Researcher: The target is an ABC transporter permease from Bacillaceae, or possibly one domain of it.

Its sequence is: MGIRFLGLTTGPFRVPSKVSGDPVGTNPDIVLVEVMNPTHTDLEAEFFADFGTEPGSPLTHVFPSGVITFPADSLITLAVPVTFVPGQVVRVSMTGDVRRNGTLLEVEVIGIRSSDDMNEPTMFFRHHDLFPTNNITRPTLGGASSNGQWKFISK

The starting design is a 93-residue minibinder: SSGGTELAKGLTKKQIRALLKRFLPALKRAGRFLIRRWKRNGRRRSEEAFREYARNQLLMYLDNFQDNYGVDDDEMERRKRDFFRDFDRELRR

The predicted pose of the binder on its target:
């Protein structure tokens, strides 16, 4: 199942399965993780997304990002491609230079409807909505996974 | 690893291929969103810097899917090749 370690999480949240009055096919389909490094030091973090569709089935770990370097004085956006089945429950978690009080990296998590780029209000987590967890799973599978081998190149 | 066993995640190979069929369009939407935002922000980063950041992120998602469901290496390499060909085409638009 993977190695567990401490971090912050949104906890579980449900992708809306039906919104009255909305056209068919306009459910949220992107989870956006906005990461701001307002400090003068390059910082590092790793992000995870898990989801479940059926009770009793193991969670699906779509996302460990691998360790990402966030340059000083920068904003980086991660677009997490969750496989949305309406009613799906998603959980976004993070480790590294993220603190509950936001003194290092500052993070928000937003659900986006890609058809019109609108934010989903029920899938919105500011940094202060994140809480500590010791239940973050990184798959330990081998191969060319991005377990900290790459850097973001901005500017 | 080769494709997952029929019982690895409680899913058959047919079910895993169906998940991949839904996952790839979602991944394309994520890629297009990143490109659209980069362009909307005035292409402040060089194309090379943006390409590296975006490709590394998207490749990670493909690797995670492969690891989670045990998709065959040859099939996954083909899917990666096709995906990034389409991504590069979209980026150049």
């Amino acid at each position: 199942m993977g190695i567990r370690f401490l971090g912050l999480t949104t906890g579980p949240f449900r992708v809306p399965s039906k919104v009255s009055g909305d056209p068919v096919g306009t459910n949220p389909d992107i989870v956006l993780v906005e990461v701001m490094n307002p400090t003068h030091t390059d910082l590092e973090a790793e992000f995870f997304a898990d989801f479940g569709t059926e009770p009793g089935s193991p969670l699906t770990h779509v996302f460990p990002s691998g360790v990402i370097t966030f340059p000083a004085d920068s904003l980086i956006t991660l677009a997490v491609p969750v496989t949305f089945v309406p009613g799906q429950v998603v959980r976004v978690s993070m480790t590294g230079d993220v603190r509950r009080n936001g003194t290092l990296l500052e993070v928000e998590v937003i659900g986006i409807r890609s058809s019109d780029d609108m934010n989903e209000p029920t899938m919105f987590f500011r940094h202060h909505d994140l809480f500590p967890t010791n239940n973050i799973t990184r798959p330990t599978l081998g191969g060319a996974s991005s377990n900290g081998q790459w850097k973001f190149i901005s500017k | 690893s080769s494709g997952g066993t029929e019982l690895a995640k409680g899913l058959t190979k047919k079910q895993i291929r169906a998940l991949l069929k839904r996952f790839l369009p979602a991944l394309k939407r994520a890629g297009r969103f990143l490109i659209r935002r980069w362009k909307r922000n005035g292409r402040r980063r060089s194309e090379e810097a943006f390409r590296e950041y975006a490709r590394n992120q998207l490749l990670m998602y493909l690797d995670n899917f492969q690891d989670n469901y045990g998709v065959d290496d040859d099939e996954m390499e083909r899917r990666k090749r096709d995906f990034f060909r389409d991504f590069d085409r979209e980026l150049r638009r």

How does it sit on the target?

Modeller: All structures and outcomes here are computed predictions, untested by experiment. The binder lays two helices against the target's strands. On helix 1, F33 rests on target I30 and L32, while R29, R36 and R37 form salt bridges with target D29, D117 and E34, respectively. On helix 2, Y53, Q57 and Y61 hydrogen-bond to the target backbone at T77 and A79, and binder N64 and N68 do likewise at target P64 and H61. This design is the first incumbent, the running best against which a variant is judged.

Researcher: Does the Y53L/N56V/Y61L variant lose affinity for the target?

Modeller: Yes, predicted affinity is lost. In the incumbent, both helix 2 tyrosines combine packing with a hydrogen bond to the target backbone, while N56 only grazes target K151. Leucine has neither ring nor hydroxyl, which may explain the loss, but the variant has no reliable pose to check.

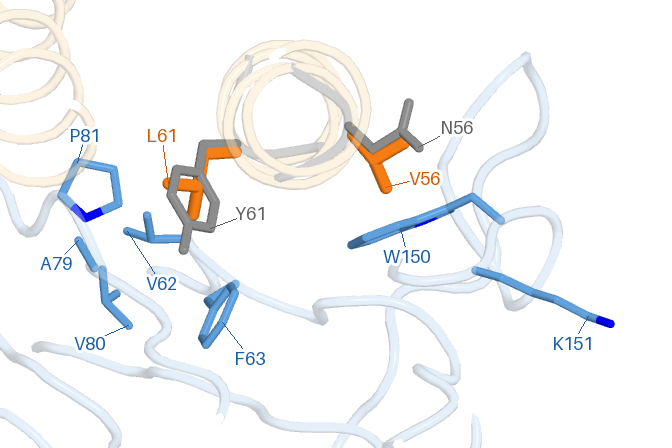
Y61L and N56V overlaid on the incumbent's pose near target F63, A79 and K151, with old side chains gray, new ones orange and target residues blue. Dashes in these pictures mark polar contacts in a single prediction; the description keeps to bonds found in a majority of the models.

Researcher: Would you keep the R36Q/Y53V variant or drop it?

Modeller: Drop it; modelled binding suffers badly. Glutamine lacks the charge for the salt bridge to target D117, and valine cannot make the tyrosine's hydrogen bond to target T77. Either could matter, and the new contacts are uncertain.

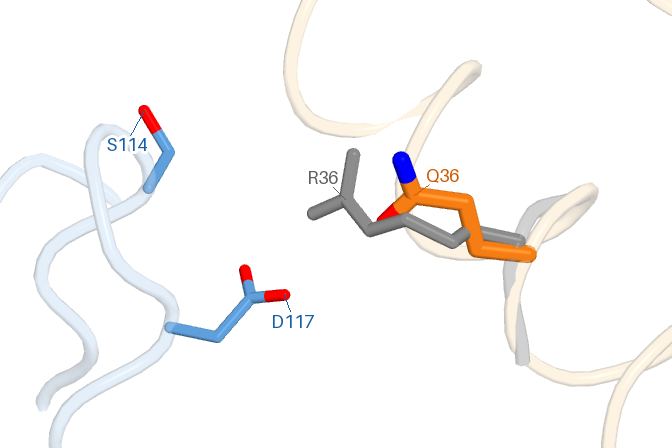
R36Q overlaid on the incumbent's pose beside target S114 and D117.

Researcher: For the R29M variant, which way does binding move, if at all?

Modeller: Downward: predicted binding deteriorates sharply. Binder R29, on helix 1, lies against target D29 and pairs with its charge. Methionine is long but neutral, so the salt bridge is probably what counts, though the variant cannot be placed with confidence.

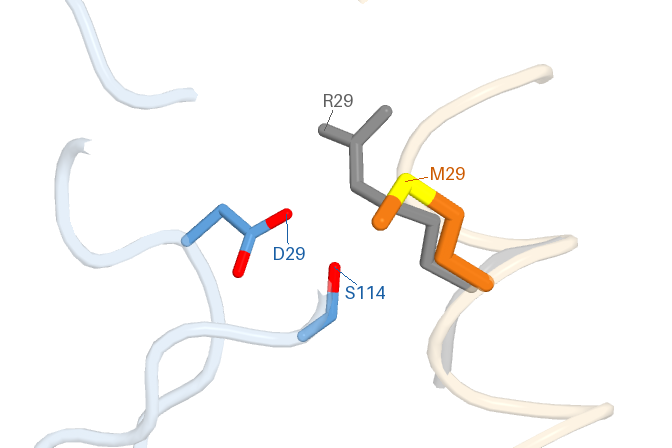
R29M overlaid on the incumbent's pose beside target D29 and S114.

Researcher: Tell me what F23Y/R37E/A49K does to affinity.

Modeller: It lowers computed affinity greatly. In the incumbent, F23 only brushes the target and A49 has no stable contact, whereas R37 pairs with target E34 and hydrogen-bonds to target T77. Putting one acid beside another is the likeliest problem, but that swap is not isolated and no clear pose emerges.

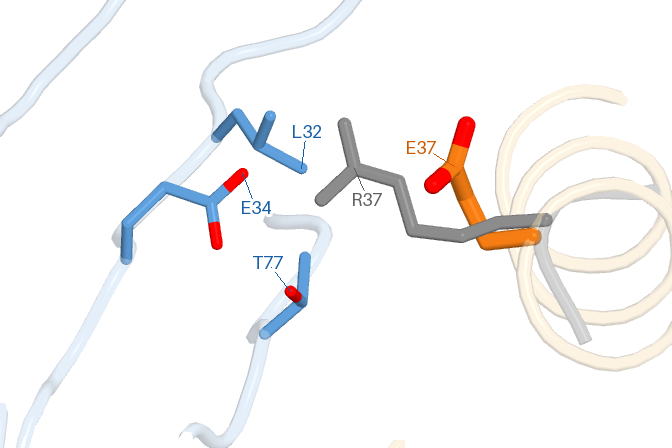
R37E overlaid on the incumbent's pose near target L32, E34 and T77.

Researcher: If D67F were the only difference from the incumbent, would binding remain the same?

Modeller: No, it is predicted to increase. The aspartate on helix 2 hardly reaches target L141, whereas phenylalanine packs against L141 and N147 in that target loop. A nonpolar ring plausibly suits the leucine better than a charge does. The pose also shifts, and binder M60 picks up target W150. D67F is carried forward.

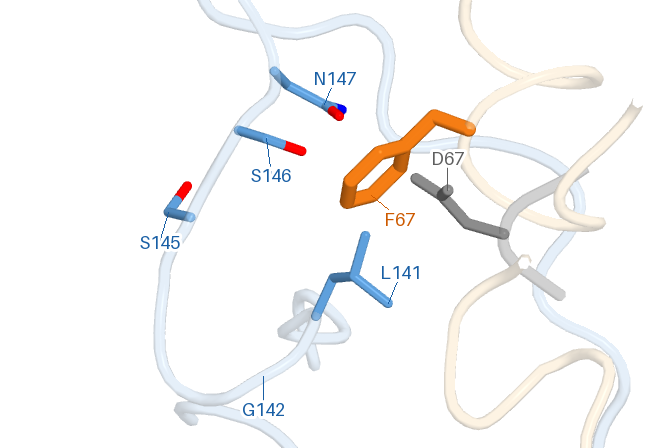
D67F beside target L141, S146 and N147.

Researcher: If the binder carried L7Y/F33V/Q57Y/M60Y, would binding get stronger?

Modeller: No, it is expected to weaken greatly instead. All four positions touch the target in the incumbent: L7 meets target H61, F33 covers the patch around target I30, Q57 bonds to the target backbone, and M60 lies on target S65, I68 and W150. Valine may leave a gap and the tyrosines may crowd their sites, but without a dependable pose these remain guesses.

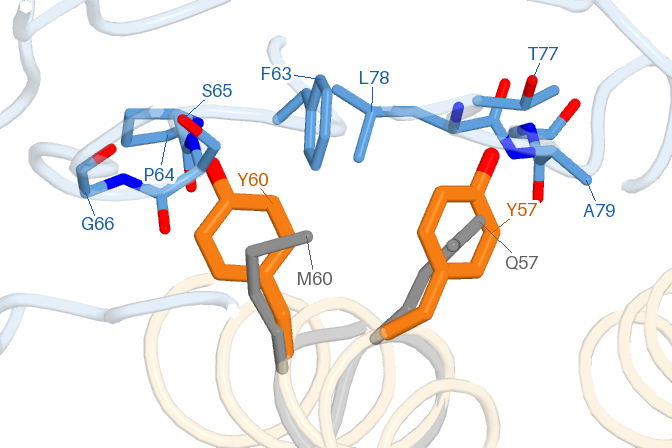
Q57Y and M60Y overlaid on the incumbent's pose near target S65, T77, L78 and A79.

Researcher: Does the T5S/N56Q/N64T/F67D variant lose affinity?

Modeller: Yes, much of the predicted affinity is lost, and the pose is unresolved. Binder T5 and F67 both lean on target L141 in the incumbent, N64 bonds to the backbone of target P64, and N56 skims target W150. Undoing the helpful D67F probably contributes, though the other swaps may too.

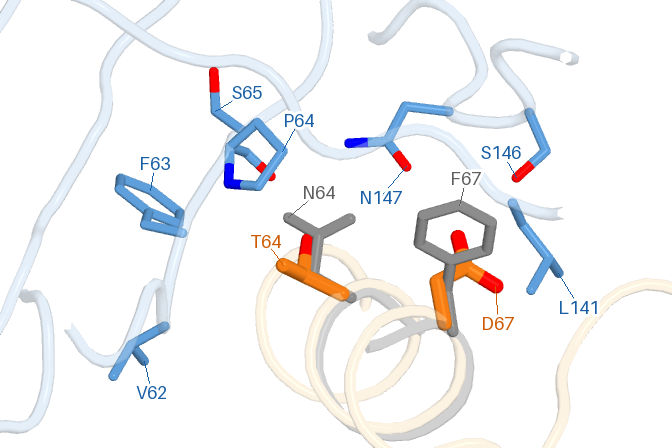
N64T and F67D overlaid on the incumbent's pose near target P64, L141 and N147.

Researcher: Would you keep A30V/Y53F/N56Q/N68Q or drop it?

Modeller: Keep it; modelled binding improves. On helix 1, valine extends alanine's contact with target A79 to I30 and P81. On helix 2, the longer Q56 settles on target W150, and Q68 moves a backbone hydrogen bond from target V62 to H61. Binder F53 keeps target F152 but gives up I76 and the bond to T77, and binder L34, Q57 and Y61 also shed contacts. The added packing may outweigh these losses, though no single swap can take the credit. All four join the incumbent.

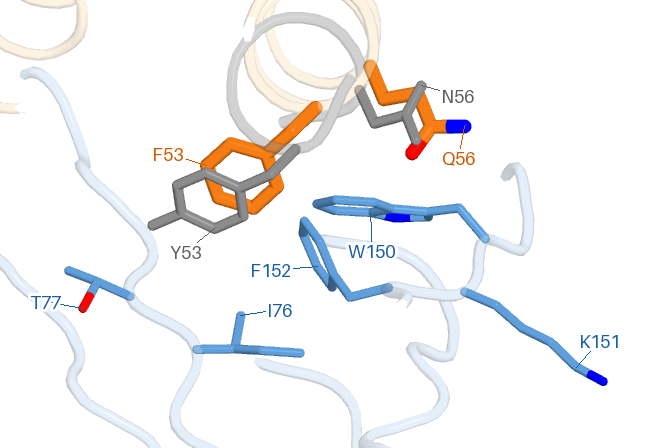
Y53F and N56Q near target I76, T77, W150 and F152.

Researcher: For A26I, what is the direction of any change in binding?

Modeller: Steeply downward, in the prediction. Binder A26, on helix 1, sits against target F84. The variant has no trustworthy pose, but a branched isoleucine may simply not fit where a methyl group does.

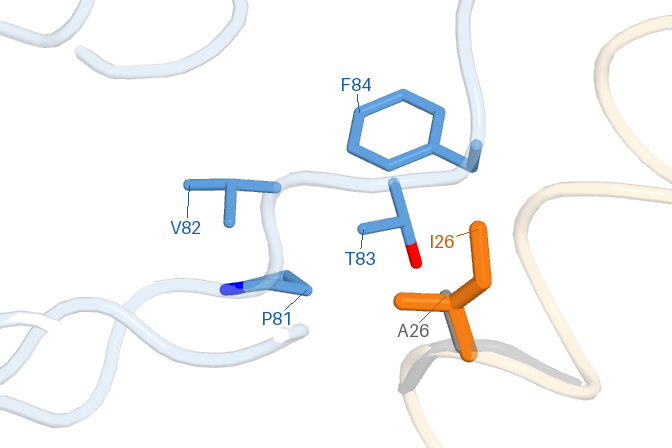
A26I overlaid on the incumbent's pose beside target P81 through F84.

Researcher: Tell me what T5S/F53Y/F67D/Q68N does to affinity.

Modeller: It lowers predicted affinity a great deal, and the pose shifts. Binder F67 spreads over the target loop at P139 to G143 and S146, while aspartate meets only target N147. Binder N68 loses the hold on target H61, Y53 trades target F152 for a glancing touch on I76 and T77, and position 5 has no steady contact either way. The lost packing on helix 2 is a plausible cause.

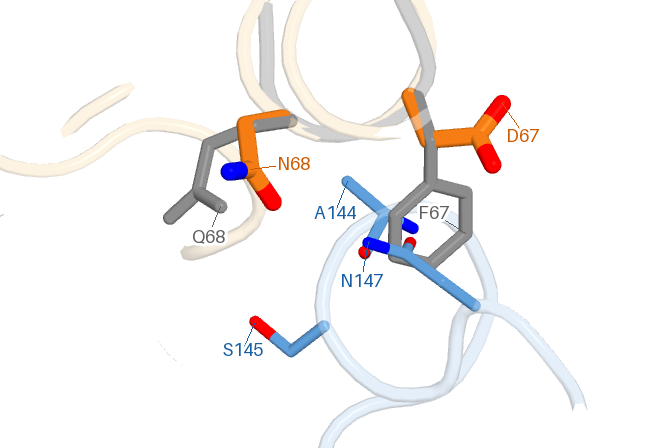
F67D and Q68N near target A144, S145 and N147, with the old binder laid onto the new pose.

Researcher: If F33H were the only difference from the incumbent, would binding remain the same?

Modeller: No, computed binding would decrease sharply. Histidine still touches target I30, L32 and I112, loses A79, and gains a hydrogen bond to target D117. That bond apparently cannot pay for setting a polar ring on a largely hydrophobic patch.

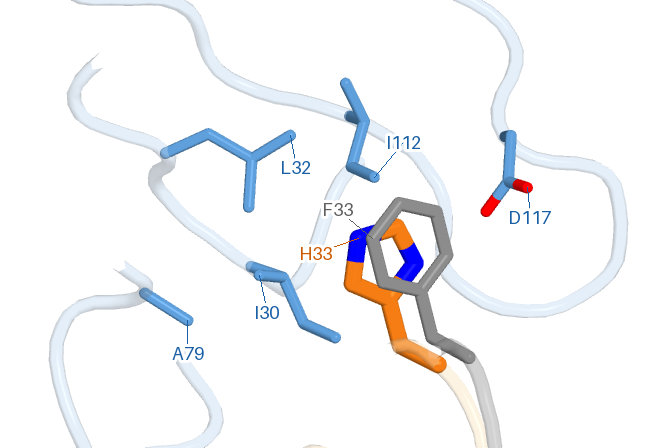
F33H among target I30, L32, A79, I112 and D117.

Researcher: If the binder carried Q57M/Y61W, would binding get stronger?

Modeller: Yes, it is predicted to get stronger. Methionine gives up glutamine's backbone hydrogen bond but packs against target A79 and F152 as well as L78. Tryptophan keeps tyrosine's bond to the backbone of target A79 and, while no longer packing on that residue, adds target S65 and V80. Broader nonpolar coverage with a backbone bond retained seems to suit this strand. Both swaps are carried forward.

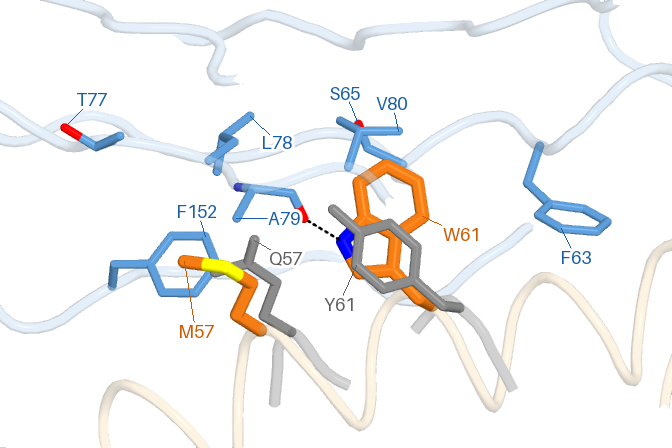
Y61W and Q57M near target F63, S65, L78, A79, V80 and F152.

Researcher: Does the L7R/R22F/A26H/R45Y variant lose affinity?

Modeller: Yes, modelled affinity falls heavily, with no convincing pose. The incumbent's loop residues L7 and R45 make little or no contact, but its R22 and A26 both lie against target F84. Rings at those two positions could crowd that target loop, consistent with A26I.

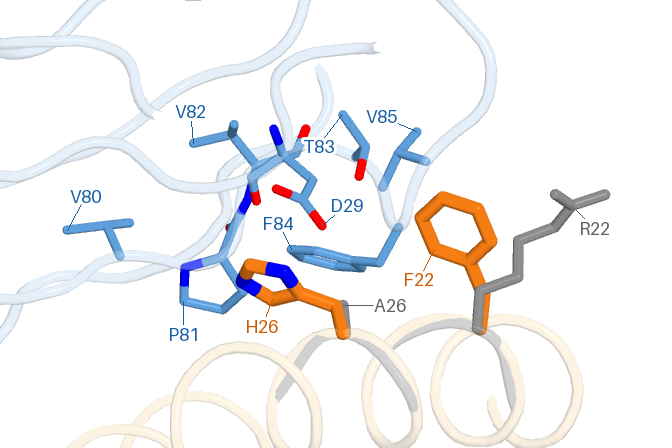
A26H and R22F overlaid on the incumbent's pose near target P81, F84 and V85.

Researcher: Would you keep F23H/R36K/M57F/L59E or drop it?

Modeller: Drop it; predicted binding suffers severely. In the incumbent, F23 meets target F63 and F84, R36 bonds to target S114 and D117, M57 fits against target L78, A79 and F152, and L59 grazes target W150. Added polarity near the aromatics, a shorter basic side chain or a rigid ring at 57 could each hurt. The new contacts are too uncertain to say which.

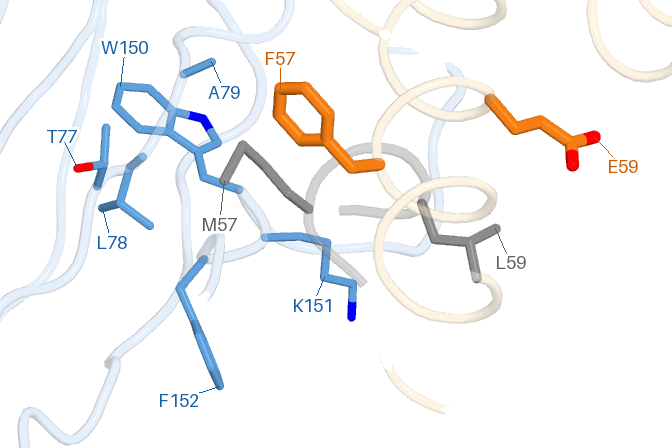
M57F and L59E near target L78, A79, W150 and F152.

Researcher: For A26L, which way does binding go, if it moves?

Modeller: Downward: computed binding deteriorates greatly. Leucine replaces the alanine against target F84 and, like isoleucine, yields no reliable pose. Two isolated swaps now suggest that this spot lacks room even for a hydrophobic addition.

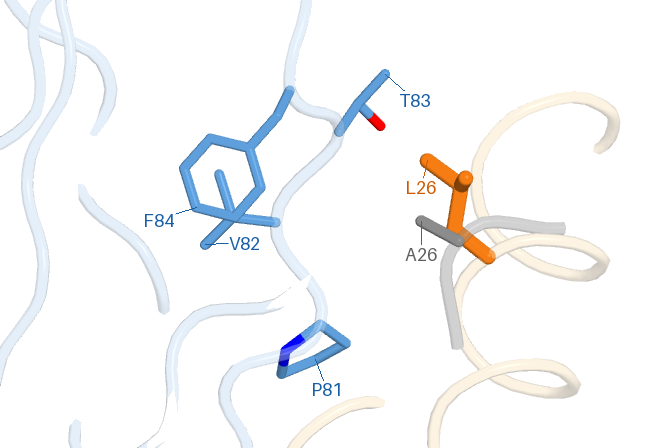
A26L beside target P81, V82, T83 and F84.

Researcher: Tell me what G3S/L62M/N64S does to affinity.

Modeller: It raises predicted affinity. Binder S64 keeps asparagine's hydrogen bond to the backbone of target P64 but stops touching target F63, and binder positions 3 and 62 have no steady contact before or after. Elsewhere, binder L59 gains target W150, and F67 gains target P139 and S146. The smaller serine may let helix 2 settle, but the contacts don't establish that. All three swaps enter the incumbent.

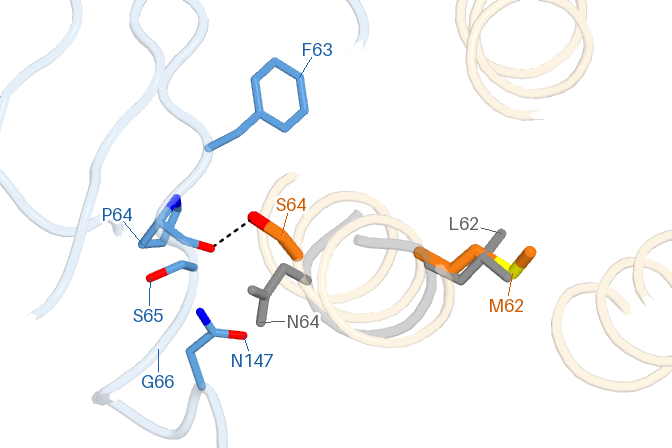
N64S and L62M with target F63, P64, S65 and N147.

Researcher: If R45M/W61Y/S64T/Q68N were the only difference from the incumbent, would binding remain the same?

Modeller: No, it is expected to decrease greatly. Binder T64 touches target V62 and P64 but lacks serine's hydrogen bond, and N68 exchanges packing on target F63 and P139 for a backbone bond to target H61. Binder Y61 keeps the bond to target A79. As the pose shifts, binder M45 reaches target F152, where arginine only brushes target I153, and binder Q56 and M57 lose F152. The cost may be spread across this rearrangement.

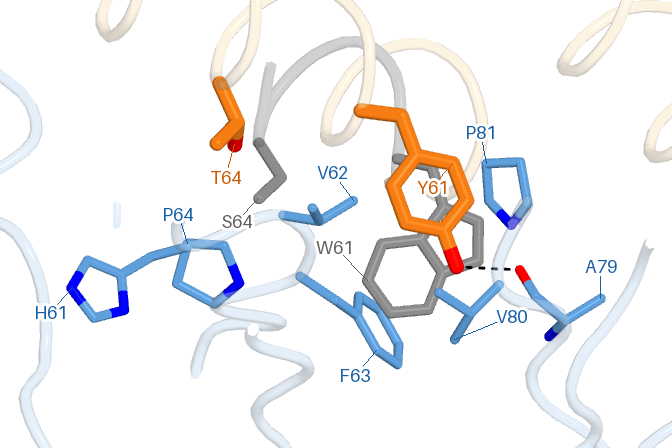
W61Y and S64T near target V62, F63, P64, A79 and P81.

Researcher: Which design comes out best overall?

Modeller: The one carrying G3S/A30V/Y53F/N56Q/Q57M/Y61W/L62M/N64S/D67F/N68Q. It is predicted to bind far better than the start, with a confidently modelled interface.

Its sequence is: SSSGTELAKGLTKKQIRALLKRFLPALKRVGRFLIRRWKRNGRRRSEEAFREFARQMLLMWMDSFQFQYGVDDDEMERRKRDFFRDFDRELRR

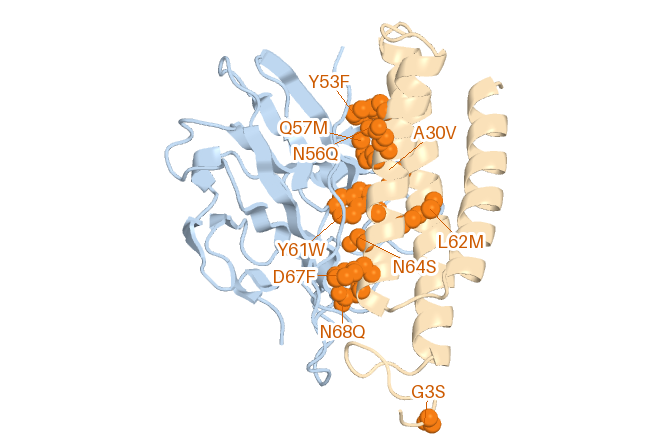
The whole final complex, with the target pale blue, the binder pale orange and side chains that differ from the start as orange spheres.

Researcher: What does this target want from a binder?

Modeller: On helix 1, the predictions favor a small alanine at 26 against target F84, arginine at 29 for target D29, and phenylalanine at 33 over target I30, L32 and I112. On helix 2, they favor phenylalanine at 67 against the target loop around L141. Single swaps support each of these.

The rest is inferred from contacts and grouped swaps. Nonpolar binder residues V30, F53, M57, M60 and W61 cover the target's L78 to P81 stretch, W150 and F152. Binder W61 and a small S64 supply hydrogen bonds to the target backbone, Q68 rests on target F63 and P139, and R36 and R40 pair with target D117.

The predictions argue against bulk at binder position 26, a polar ring at 33, an acid at 67, and removing or reversing the positive charges that face the target's acidic residues.